The target, a paired amphipathic helix sequence from Cordyceps militaris: MEKQLAEETPGPGFDPAALNGPLSFVLDVQKRLESQPETYQSFLASFQEYQKALASPDASKDKHLAALRTKVVSLLQDHPDLSKEFEQYFAPNK

The starting binder, an antibody Fv: VH: EVKLLESGGGLVQPGGSLKLSCAASGFTFDLYYINWVRQAPGKGLEWIGEIDLNTGTTNYTPSLKDKFIISRDNAKNTLYLQMIKVRSEDTALYYCVREFKVLYQFLSWGQGTLVTVSA VL: QAVVTQESALTTSPGETVTLTCRSSTGAGALGYGANWVQEKPDHLFTGLIGGMNHRVPGVPARFSGSLIGDKAALTITGAQTEDEAIYFCALRYGDYVVFGGGTKLTVL

Backbone model:
């Protein structure tokens, strides 16, 4: 499991300009939280909850994104660089 | 390198069964679903279902759930699509598709395996 | 059952900007998960392009972009190239299942 995670990370020749920002961010979080699996799973669950909330007929993207931001910032409070990376890719107005 | 390789297709008679395989490598399982998608000759794409590689949870197109069983074998890094009581309309290329589960994004597609249902 | 509708065919020229659309029979609510866009080239070669809140799949050229406009998802090719001649499918998620559109044949002349 851990070995396959490291092998998935793009190699030296990978074009960063072609990267999916949210995918790259989640891979960064996964690597950083290798020793904190409960925190990592809570982080993943927060995104799944966000996506399911957007499927509601009365969904408000900004309100649900603000809720997601609050959860993610709290979960990553010991990793302020990752919280900043989250804001780069999931800003309220994109 | 991410690789998805389907196999197990071939000729099958109506009413028969067939089990397709998807060999998956080059990525960690906890971030992804594998989807099964098919394309009948001269037709568009039809989503069959998905499996969460980490939990084994499956979902299916509602009208197809009695026709297909999606499963996995973690030891072999292989996903399966069991086809039950096949009919002529099940003739198609069958693909496995890697999906980033955080954002429901389709990433990698396999090359497909052909199932032909003929009397 | 939900139906996802795309233009059957579009024609463009090299260097032009072209936009393909994708709409759910159930309205804009089906766009909550965004849309996936997939390219089919001969023979049955499928490549993911766009998905996950309109983000490009790694390796996809920057001329491809996705957006949500009203009740439609859109794929825009800015500066189309001859190799962009292909069939383009969109897919929309309806909670626990996914529906593909019928595909748009893009011709680049």
């Amino acid at each position: 499991m851990e070995k396959q995670l490291a092998e998935e990370t793009p190699g030296p020749g990978f074009d960063p300009a072609a990267l999916n920002g949210p995918l790259s961010f989640v891979l960064d979080v996964q690597k950083r939280l290798e020793s904190q699996p409960e925190t990592y799973q809570s982080f993943l669950a927060s995104f799944q909850e966000y996506q399911k909330a957007l499927a509601s007929p009365d969904a408000s993207k900004d309100k649900h994104l603000a809720a997601l931001r609050t959860k993610v910032v709290s979960l990553l409070q010991d990793h302020p660089d990752l919280s900043k990376e989250f804001e780069q890719y999931f800003a309220p107005n994109k | 390198e991410v690789k998805l390789l389907e196999s197990g297709g071939g000729l099958v008679q109506p009413g028969g069964s067939l089990k397709l395989s998807c060999a998956a490598s080059g990525f960690t399982f906890d971030l992804y679903y594998i989807n099964w998608v098919r394309q009948a000759p001269g037709k568009g794409l039809e989503w069959i279902g998905e499996i969460d590689l980490n939990t084994g949870t499956t979902n299916y197109t509602p009208s197809l759930k009695d026709k297909f069983i999606i499963s996995r074998d973690n030891a072999k890094n292989t996903l399966y699509l069991q086809m039950i009581k096949v009919r002529s309309e099940d003739t198609a290329l069958y693909y496995c598709v890697r999906e980033f589960k955080v954002l429901y994004q389709f990433l990698s597609w396999g090359q497909g395996t052909l199932v032909t249902v003929s009397a | 059952q939900a139906v996802v509708t795309q233009e059957s065919a579009l024609t463009t020229s090299p260097g032009e900007t072209v936009t393909l659309t994708c709409r759910s029979s159930t309205g804009a609510g089906a766009l909550g998960y965004g849309a996936n866009w997939v390219q089919e080239k001969p023979d049955h070669l499928f490549t993911g392009l766009i998905g996950g809140m309109n983000h490009r799949v790694p390796g996809v050229p920057a001329r491809f972009s996705g957006s949500l406009i009203g009740d439609k998802a859109a794929l825009t090719i800015t500066g189309a190239q001859t190799e962009d001649e292909a069939i383009y499918f969109c897919a929309l998620r309806y909670g626990d299942y996914v529906v593909f559109g019928g595909g748009t044949k893009l011709t680049v002349l």

The site was a helical surface where hydrophobic P22, L23, V26, L44, F47 and F90 lay beside polar Q30, Q48 and Q51. Binder residues are marked HC (heavy chain) or LC (light chain) and numbered sequentially along each chain; unmarked residues are the target's. All structures and effects on binding were computed predictions, reasonable guesses at best, and none was measured.

Trial 1 made HC Y32->F/HC Y104->G. The first tyrosine, in CDR-H1, had hydrogen-bonded to E8; the second, in CDR-H3, had bonded to Q48 and rested against Q51. The pair was worth a look, because it improved predicted binding, and it became the parent sequence. In a shifted pose, HC F32 met L23, HC G104 only grazed Q51, HC F100 reached P22, and LC R56 formed a salt bridge with D15. Shedding a hydroxyl and a bulky ring may have let the binder settle onto the hydrophobic patch.

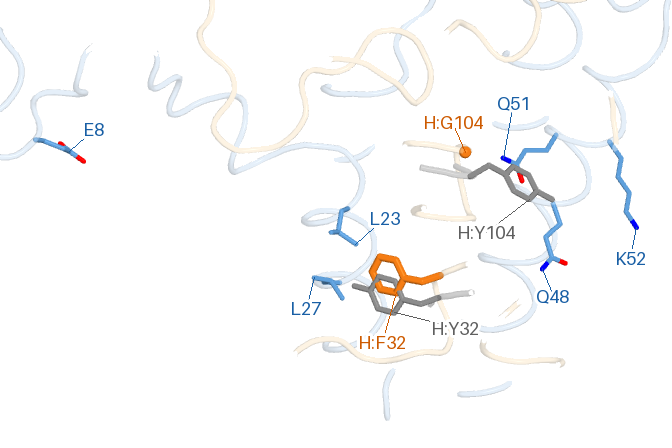
HC Y32->F/HC Y104->G near E8, L23, Q48 and Q51, with old side chains gray, new ones orange and target residues blue. Throughout, dashed lines are the polar contacts of just the one model drawn; only those that persist from model to model count as bonds in the text.

Trial 2 made HC L31->N/HC V102->E/LC G32->A/LC Y33->D. HC L31 had covered V26 and L44, HC V102 had touched F47, and LC G32 had skimmed L54; HC V102 and LC Y33 had both hydrogen-bonded with Q51. Were the binder to take these on, the predicted result would be a large loss of binding. No reliable pose emerged. Putting polar and charged groups against hydrophobic surface was a plausible cause.

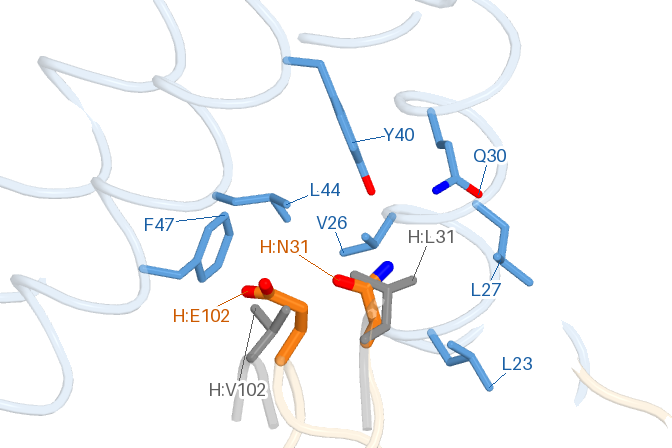
HC L31->N/HC V102->E overlaid on the parent pose, near V26, L44 and F47.

Trial 3 made HC T28->E/HC D30->L/HC F100->K/HC K101->P. HC T28 had brushed Q30, HC D30 had hydrogen-bonded to it, HC F100 had covered P22, L23 and V26, and HC K101 had grazed Q48 and Q51. These mutations were expected to weaken the complex greatly. The binder could not be placed with confidence, perhaps because lysine suited the hydrophobic patch poorly or proline distorted CDR-H3.

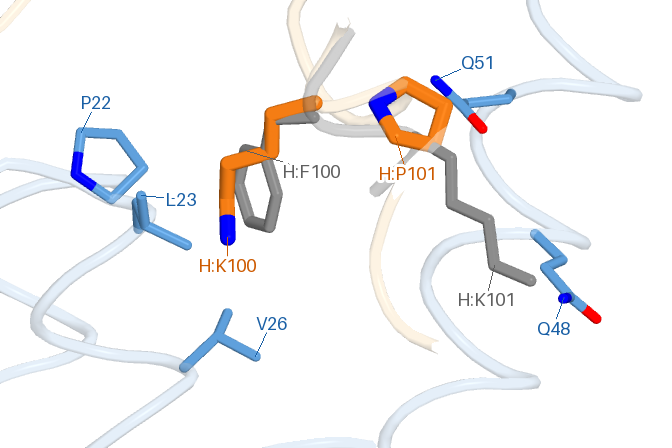
HC F100->K/HC K101->P overlaid on the parent pose, near P22, L23, V26 and Q51.

Trial 4 made HC G104->R/LC G32->Y, replacing glycines that had scarcely reached Q51 and L54, respectively. Predicted affinity increased, and the variant became the parent sequence. HC R104 lay against Q51 and LC Y32 against A59. The binder moved, losing the D15 salt bridge and gaining a backbone hydrogen bond between LC G59 and A18. The larger side chains probably filled space the glycines had left open.

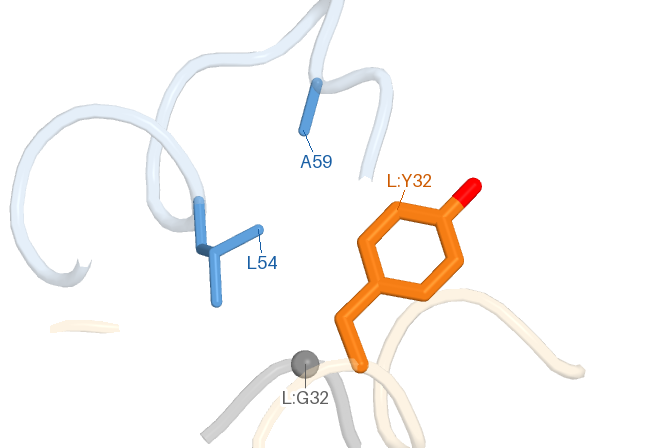
LC G32->Y near L54 and A59.

Trial 5 made HC K101->Y/LC H55->L. The lysine's backbone had bonded to Q51, while the CDR-L2 histidine had touched P22 and Y89 and bonded to the Y89 backbone. The pair merited a look, because it severely impaired predicted binding. With no dependable pose, the contacts could not show which mutation was responsible.

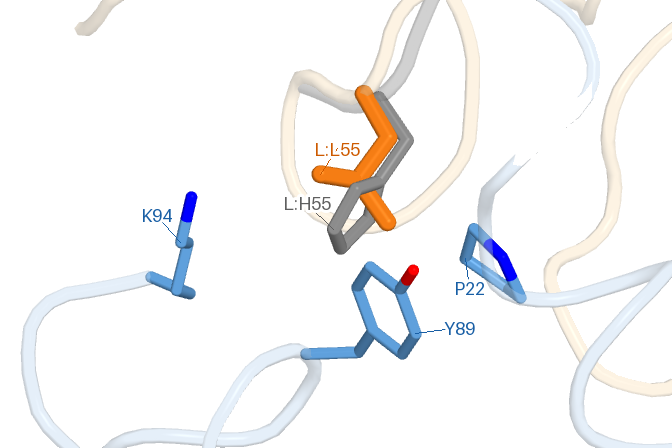
LC H55->L overlaid on the parent pose, near P22 and Y89.

Trial 6 made HC D52->L/HC L107->I. The aspartate, in CDR-H2, had had no steady target contact, and the leucine had just reached L23. Were the binder to adopt both, a large loss of binding would be expected. The pose moved and neither new residue held a contact, so the interface offered little explanation.

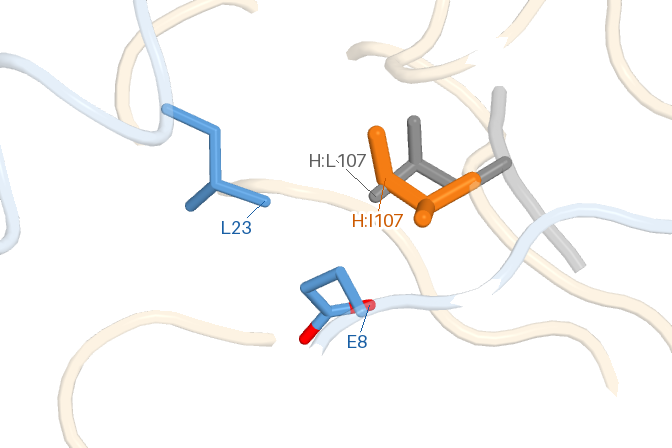
HC L107->I near E8 and L23.

Trial 7 made HC F100->L/LC Y32->G, removing one ring from P22, L23 and V26 and another from A59. This was expected to leave the complex about as stable, and the parent sequence stayed. HC L100 kept P22 and L23, and the LC G32 backbone bonded to Y50. In a shifted pose, new CDR-H3 contacts with F47, Q51 and P22 may have offset the loss of L44 packing and of backbone bonds to Q51.

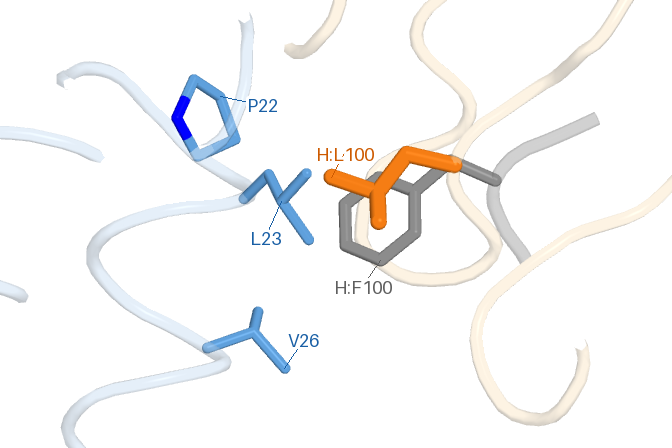
HC F100->L near P22, L23 and V26.

Trial 8 made HC D30->N/LC Y32->A/LC H55->G/LC G95->L. LC Y32 had touched A59 and LC H55 had held P22 and Y89, while HC D30 had grazed Q30 and Y40, and LC G95 had grazed A55. Predicted affinity fell far below that of the parent sequence. No pose was trustworthy; trimming two contacting side chains may have removed much of the light chain's support.

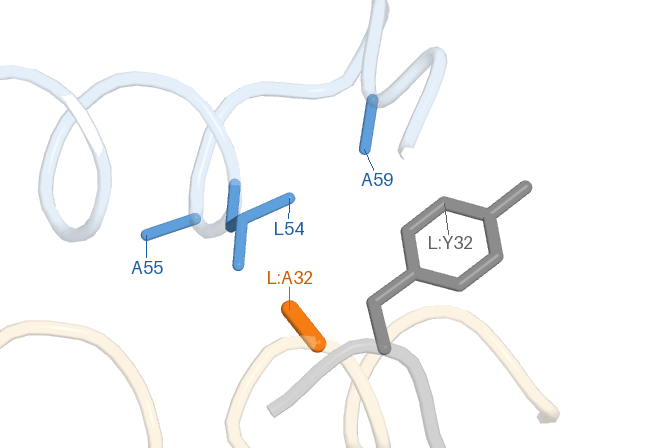
LC Y32->A near L54, A55 and A59.

Trial 9 made HC G26->N/HC D52->I, at positions that had lacked steady target contacts. The pair deserved a look, because it sharply impaired modelled binding. HC N26 brushed G13, HC I52 found no partner, and the binder shifted, losing the bond between LC G59 and A18. An indirect effect on loop shape was possible.

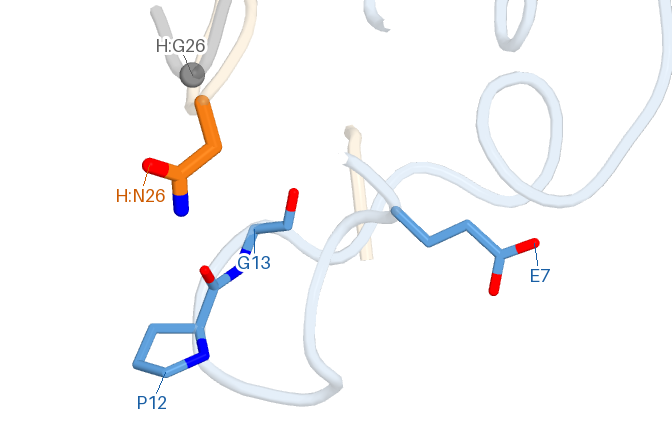
HC G26->N near E7, P12 and G13.

Trial 10 made HC L31->Y/HC F32->L. The leucine had rested on V26 and L44, and the phenylalanine on L23. Were the binder to take on this pair, the computed result would be much weaker binding. Its placement became uncertain. Both positions remained largely hydrophobic, which suggested that shape mattered, with tyrosine perhaps too bulky.

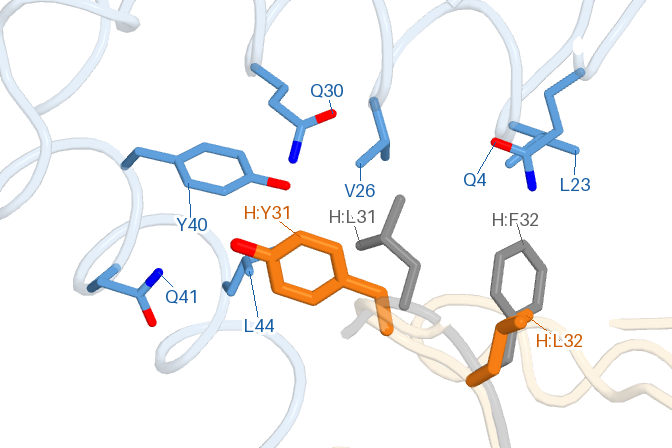
HC L31->Y/HC F32->L overlaid on the parent pose, near L23, V26 and L44.

Trial 11 made HC F27->Y/HC L31->I/HC N54->K/LC M53->D. HC L31 had touched V26 and L44, LC M53 had touched F90, and the others had made no lasting contact. The set was expected to strengthen the complex and became the parent sequence. LC D53 formed a salt bridge with K61, HC K54 and HC D30 hydrogen-bonded to Q41, and LC P58 met L23. HC I31 kept L44, while HC Y27 stayed clear. The new polar pairings probably helped, though no mutation was isolated.

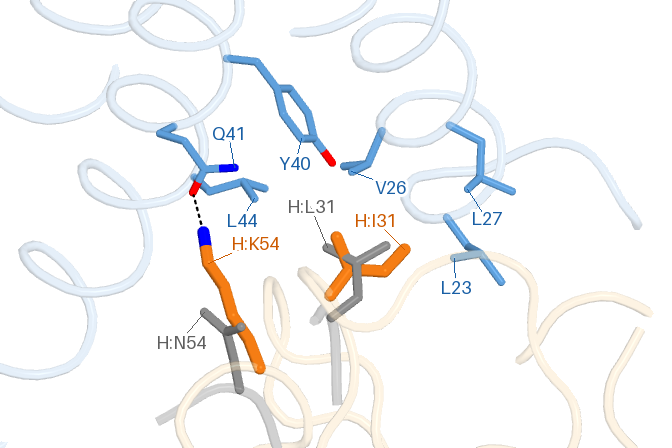
HC L31->I/HC N54->K near V26, Q41 and L44.

Trial 12 made HC L107->W/LC Y32->P. The leucine had skimmed L23, and the tyrosine by then only brushed L54, A59 and K61. Predicted affinity decreased relative to the parent sequence. HC W107 pressed on L23 and HC Y33 bonded to Q48, while LC P32 made only glancing contact. The shifted pose cost HC K54 its bond to Q41, and LC Y33 its Q51 bond and A55 contact, which may have outweighed the gains.

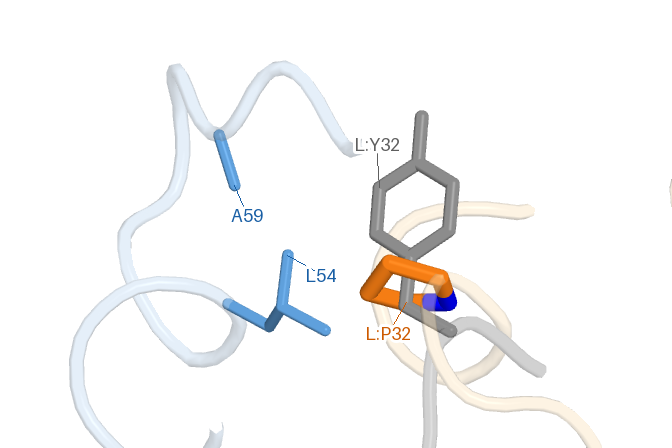
LC Y32->P near L54 and A59.

Trial 13 made HC I31->T/LC Y33->L/LC H55->V. HC I31 had touched L44, LC Y33 had lain on Q51 and A55, and LC H55 on P22 and Y89, with both rings bonding to target backbone. The set was worth a look, because it improved predicted binding, and it became the parent sequence. HC T31 hydrogen-bonded to Q30 and Y40, LC L33 kept Q51, and LC V55 kept P22. LC Y32 settled on L54 and A55 and HC Y33 bonded to Q48, although HC K54 lost its Q41 bond. Threonine plausibly suited the patch's polar edge, and the smaller light-chain residues may have let neighbours approach.

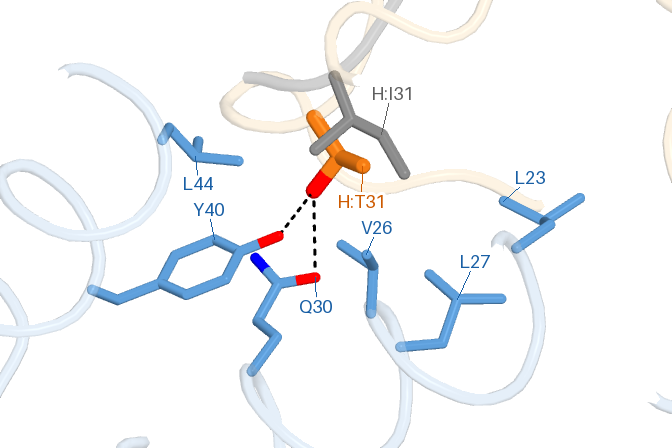
HC I31->T near Q30, Y40 and L44.

Trial 14 made HC T28->I/HC Y33->L, replacing residues that had hydrogen-bonded to Q30 and Q48, respectively. Were the binder to adopt them, predicted binding would hardly change, so the parent sequence stayed. HC I28 still lay against Q30, HC L33 had no steady contact, and HC T31 lost its Q30 bond. A new salt bridge from HC R98 to E8 and a contact with T9 may have balanced the lost bonds and reduced P12 packing.

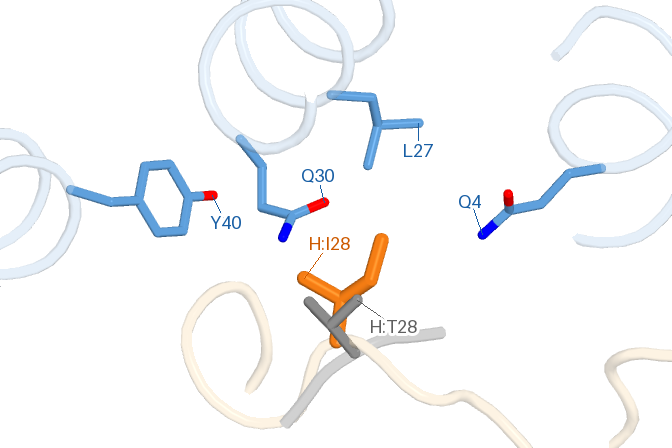
HC T28->I near L27, Q30 and Y40.

Trial 15 made HC D52->N/LC L33->Y. The aspartate had grazed Q48, and the leucine had rested on Q51. The pair was expected to weaken the complex. LC Y33 regained A55 and its bond to the Q51 backbone, while HC N52 had no steady partner. These contacts did not explain the decline; the aspartate's charge may have mattered indirectly.

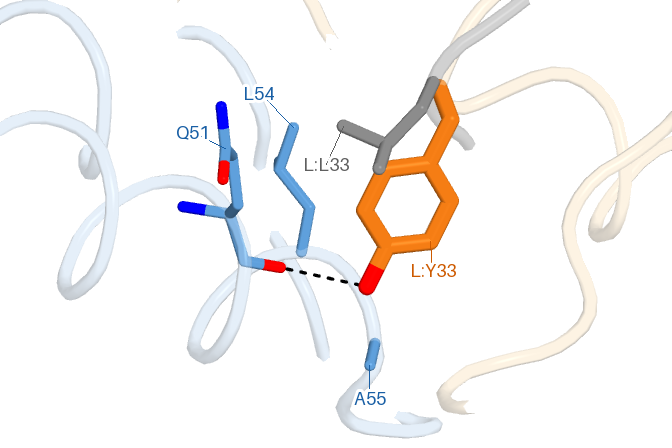
LC L33->Y near Q51, L54 and A55.

Trial 16 made HC D52->Y/LC L33->Y, again replacing the residues beside Q48 and Q51. Computed affinity decreased steeply relative to the parent sequence. Both tyrosines made only faint contacts, and HC Y33 lost its Q48 bond, although HC D30 and HC K54 gained contacts. Only HC position 52 differed from the previous trial, so tyrosine appeared less suitable there than asparagine, perhaps through crowding.

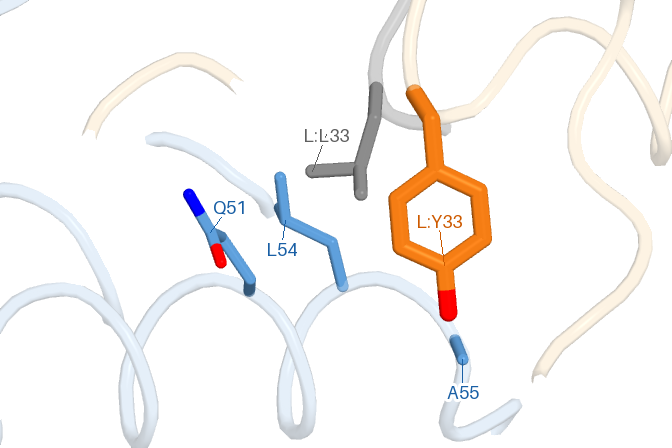
LC L33->Y beside Q51, L54 and A55.

Trial 17 made HC D30->T/HC Y33->F. The aspartate had touched Y40 and bonded to Q41, and the tyrosine had bonded to Q48. The pair merited a look, because it scarcely moved predicted binding; the parent sequence stayed. Both new residues merely brushed the target, and a shifted pose gained E7 while losing some P12 packing. The two hydrogen bonds seemed dispensable, as exposed ones competing with water often are.

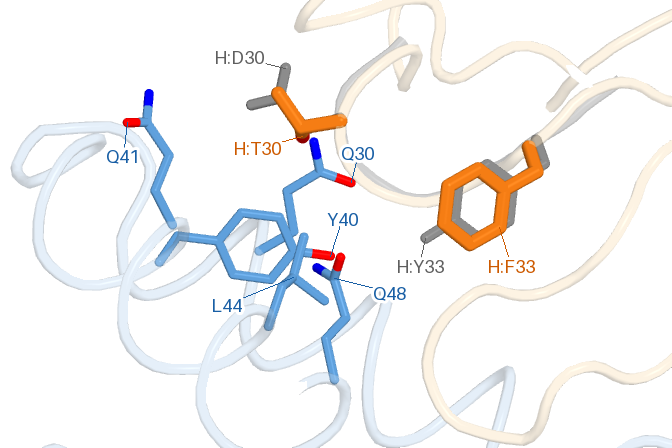
HC D30->T/HC Y33->F near Y40, Q41 and Q48.

Trial 18 made HC V102->K/HC L107->S. The valine had nestled among V26, F47 and F90, its backbone bonded to Q51, and the leucine had skimmed L23. Were the binder to take on both, the predicted result would be a large loss of binding. No credible pose remained. Like glutamate earlier, lysine probably brought a charge into a pocket suited to a small hydrophobic group, though neither was tried alone.

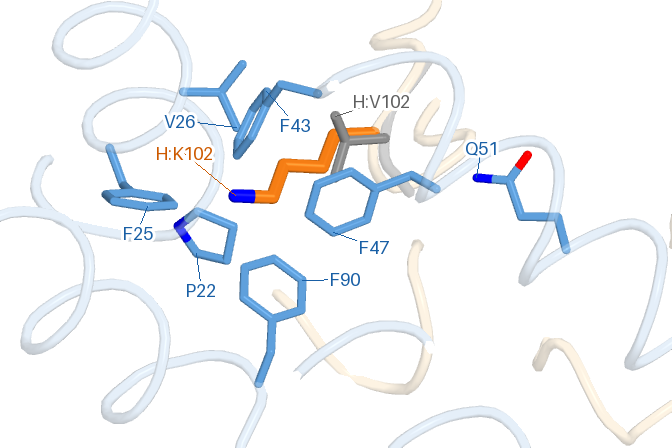
HC V102->K overlaid on the parent pose, near V26, F47 and F90.

The best design came from trial 13 and was predicted to bind far better than the start: VH: EVKLLESGGGLVQPGGSLKLSCAASGYTFDTFYINWVRQAPGKGLEWIGEIDLKTGTTNYTPSLKDKFIISRDNAKNTLYLQMIKVRSEDTALYYCVREFKVLRQFLSWGQGTLVTVSA VL: QAVVTQESALTTSPGETVTLTCRSSTGAGALYLGANWVQEKPDHLFTGLIGGDNVRVPGVPARFSGSLIGDKAALTITGAQTEDEAIYFCALRYGDYVVFGGGTKLTVL

It carried HC F27->Y/HC L31->T/HC Y32->F/HC N54->K/HC Y104->R and LC G32->Y/LC Y33->L/LC M53->D/LC H55->V, and its interface was modelled with confidence.

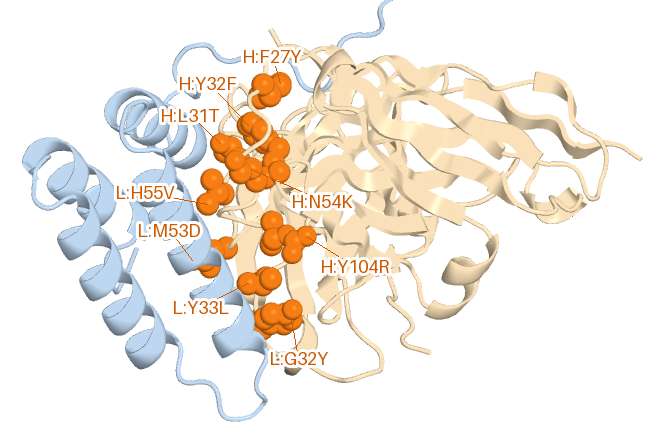
The final complex, with the target pale blue, the binder pale orange and the mutated side chains as orange spheres.

The predictions favored a hydrophobic centre: HC V102 among V26, F47 and F90, with HC F100, HC F32, HC L103 and LC V55 covering P22 and L23. Around it they favored a small hydroxyl-bearing residue at HC 31 for Q30 and Y40, an acid at LC 53 for K61, and a ring at LC 32 for L54 and A55. Q51 was held by the CDR-H3 backbone, HC R104 and LC L33, while light-chain framework residues met the loop around P12. Hydrogen bonds from HC 28, 30 and 33 looked negotiable.

Because mutations came in groups, these preferences remained inferences. The predictions argued against charge at HC 100 or 102, against tyrosine at HC 31 paired with leucine at HC 32, and against replacing HC D52, which hardly touched the target although every variant without it fared worse.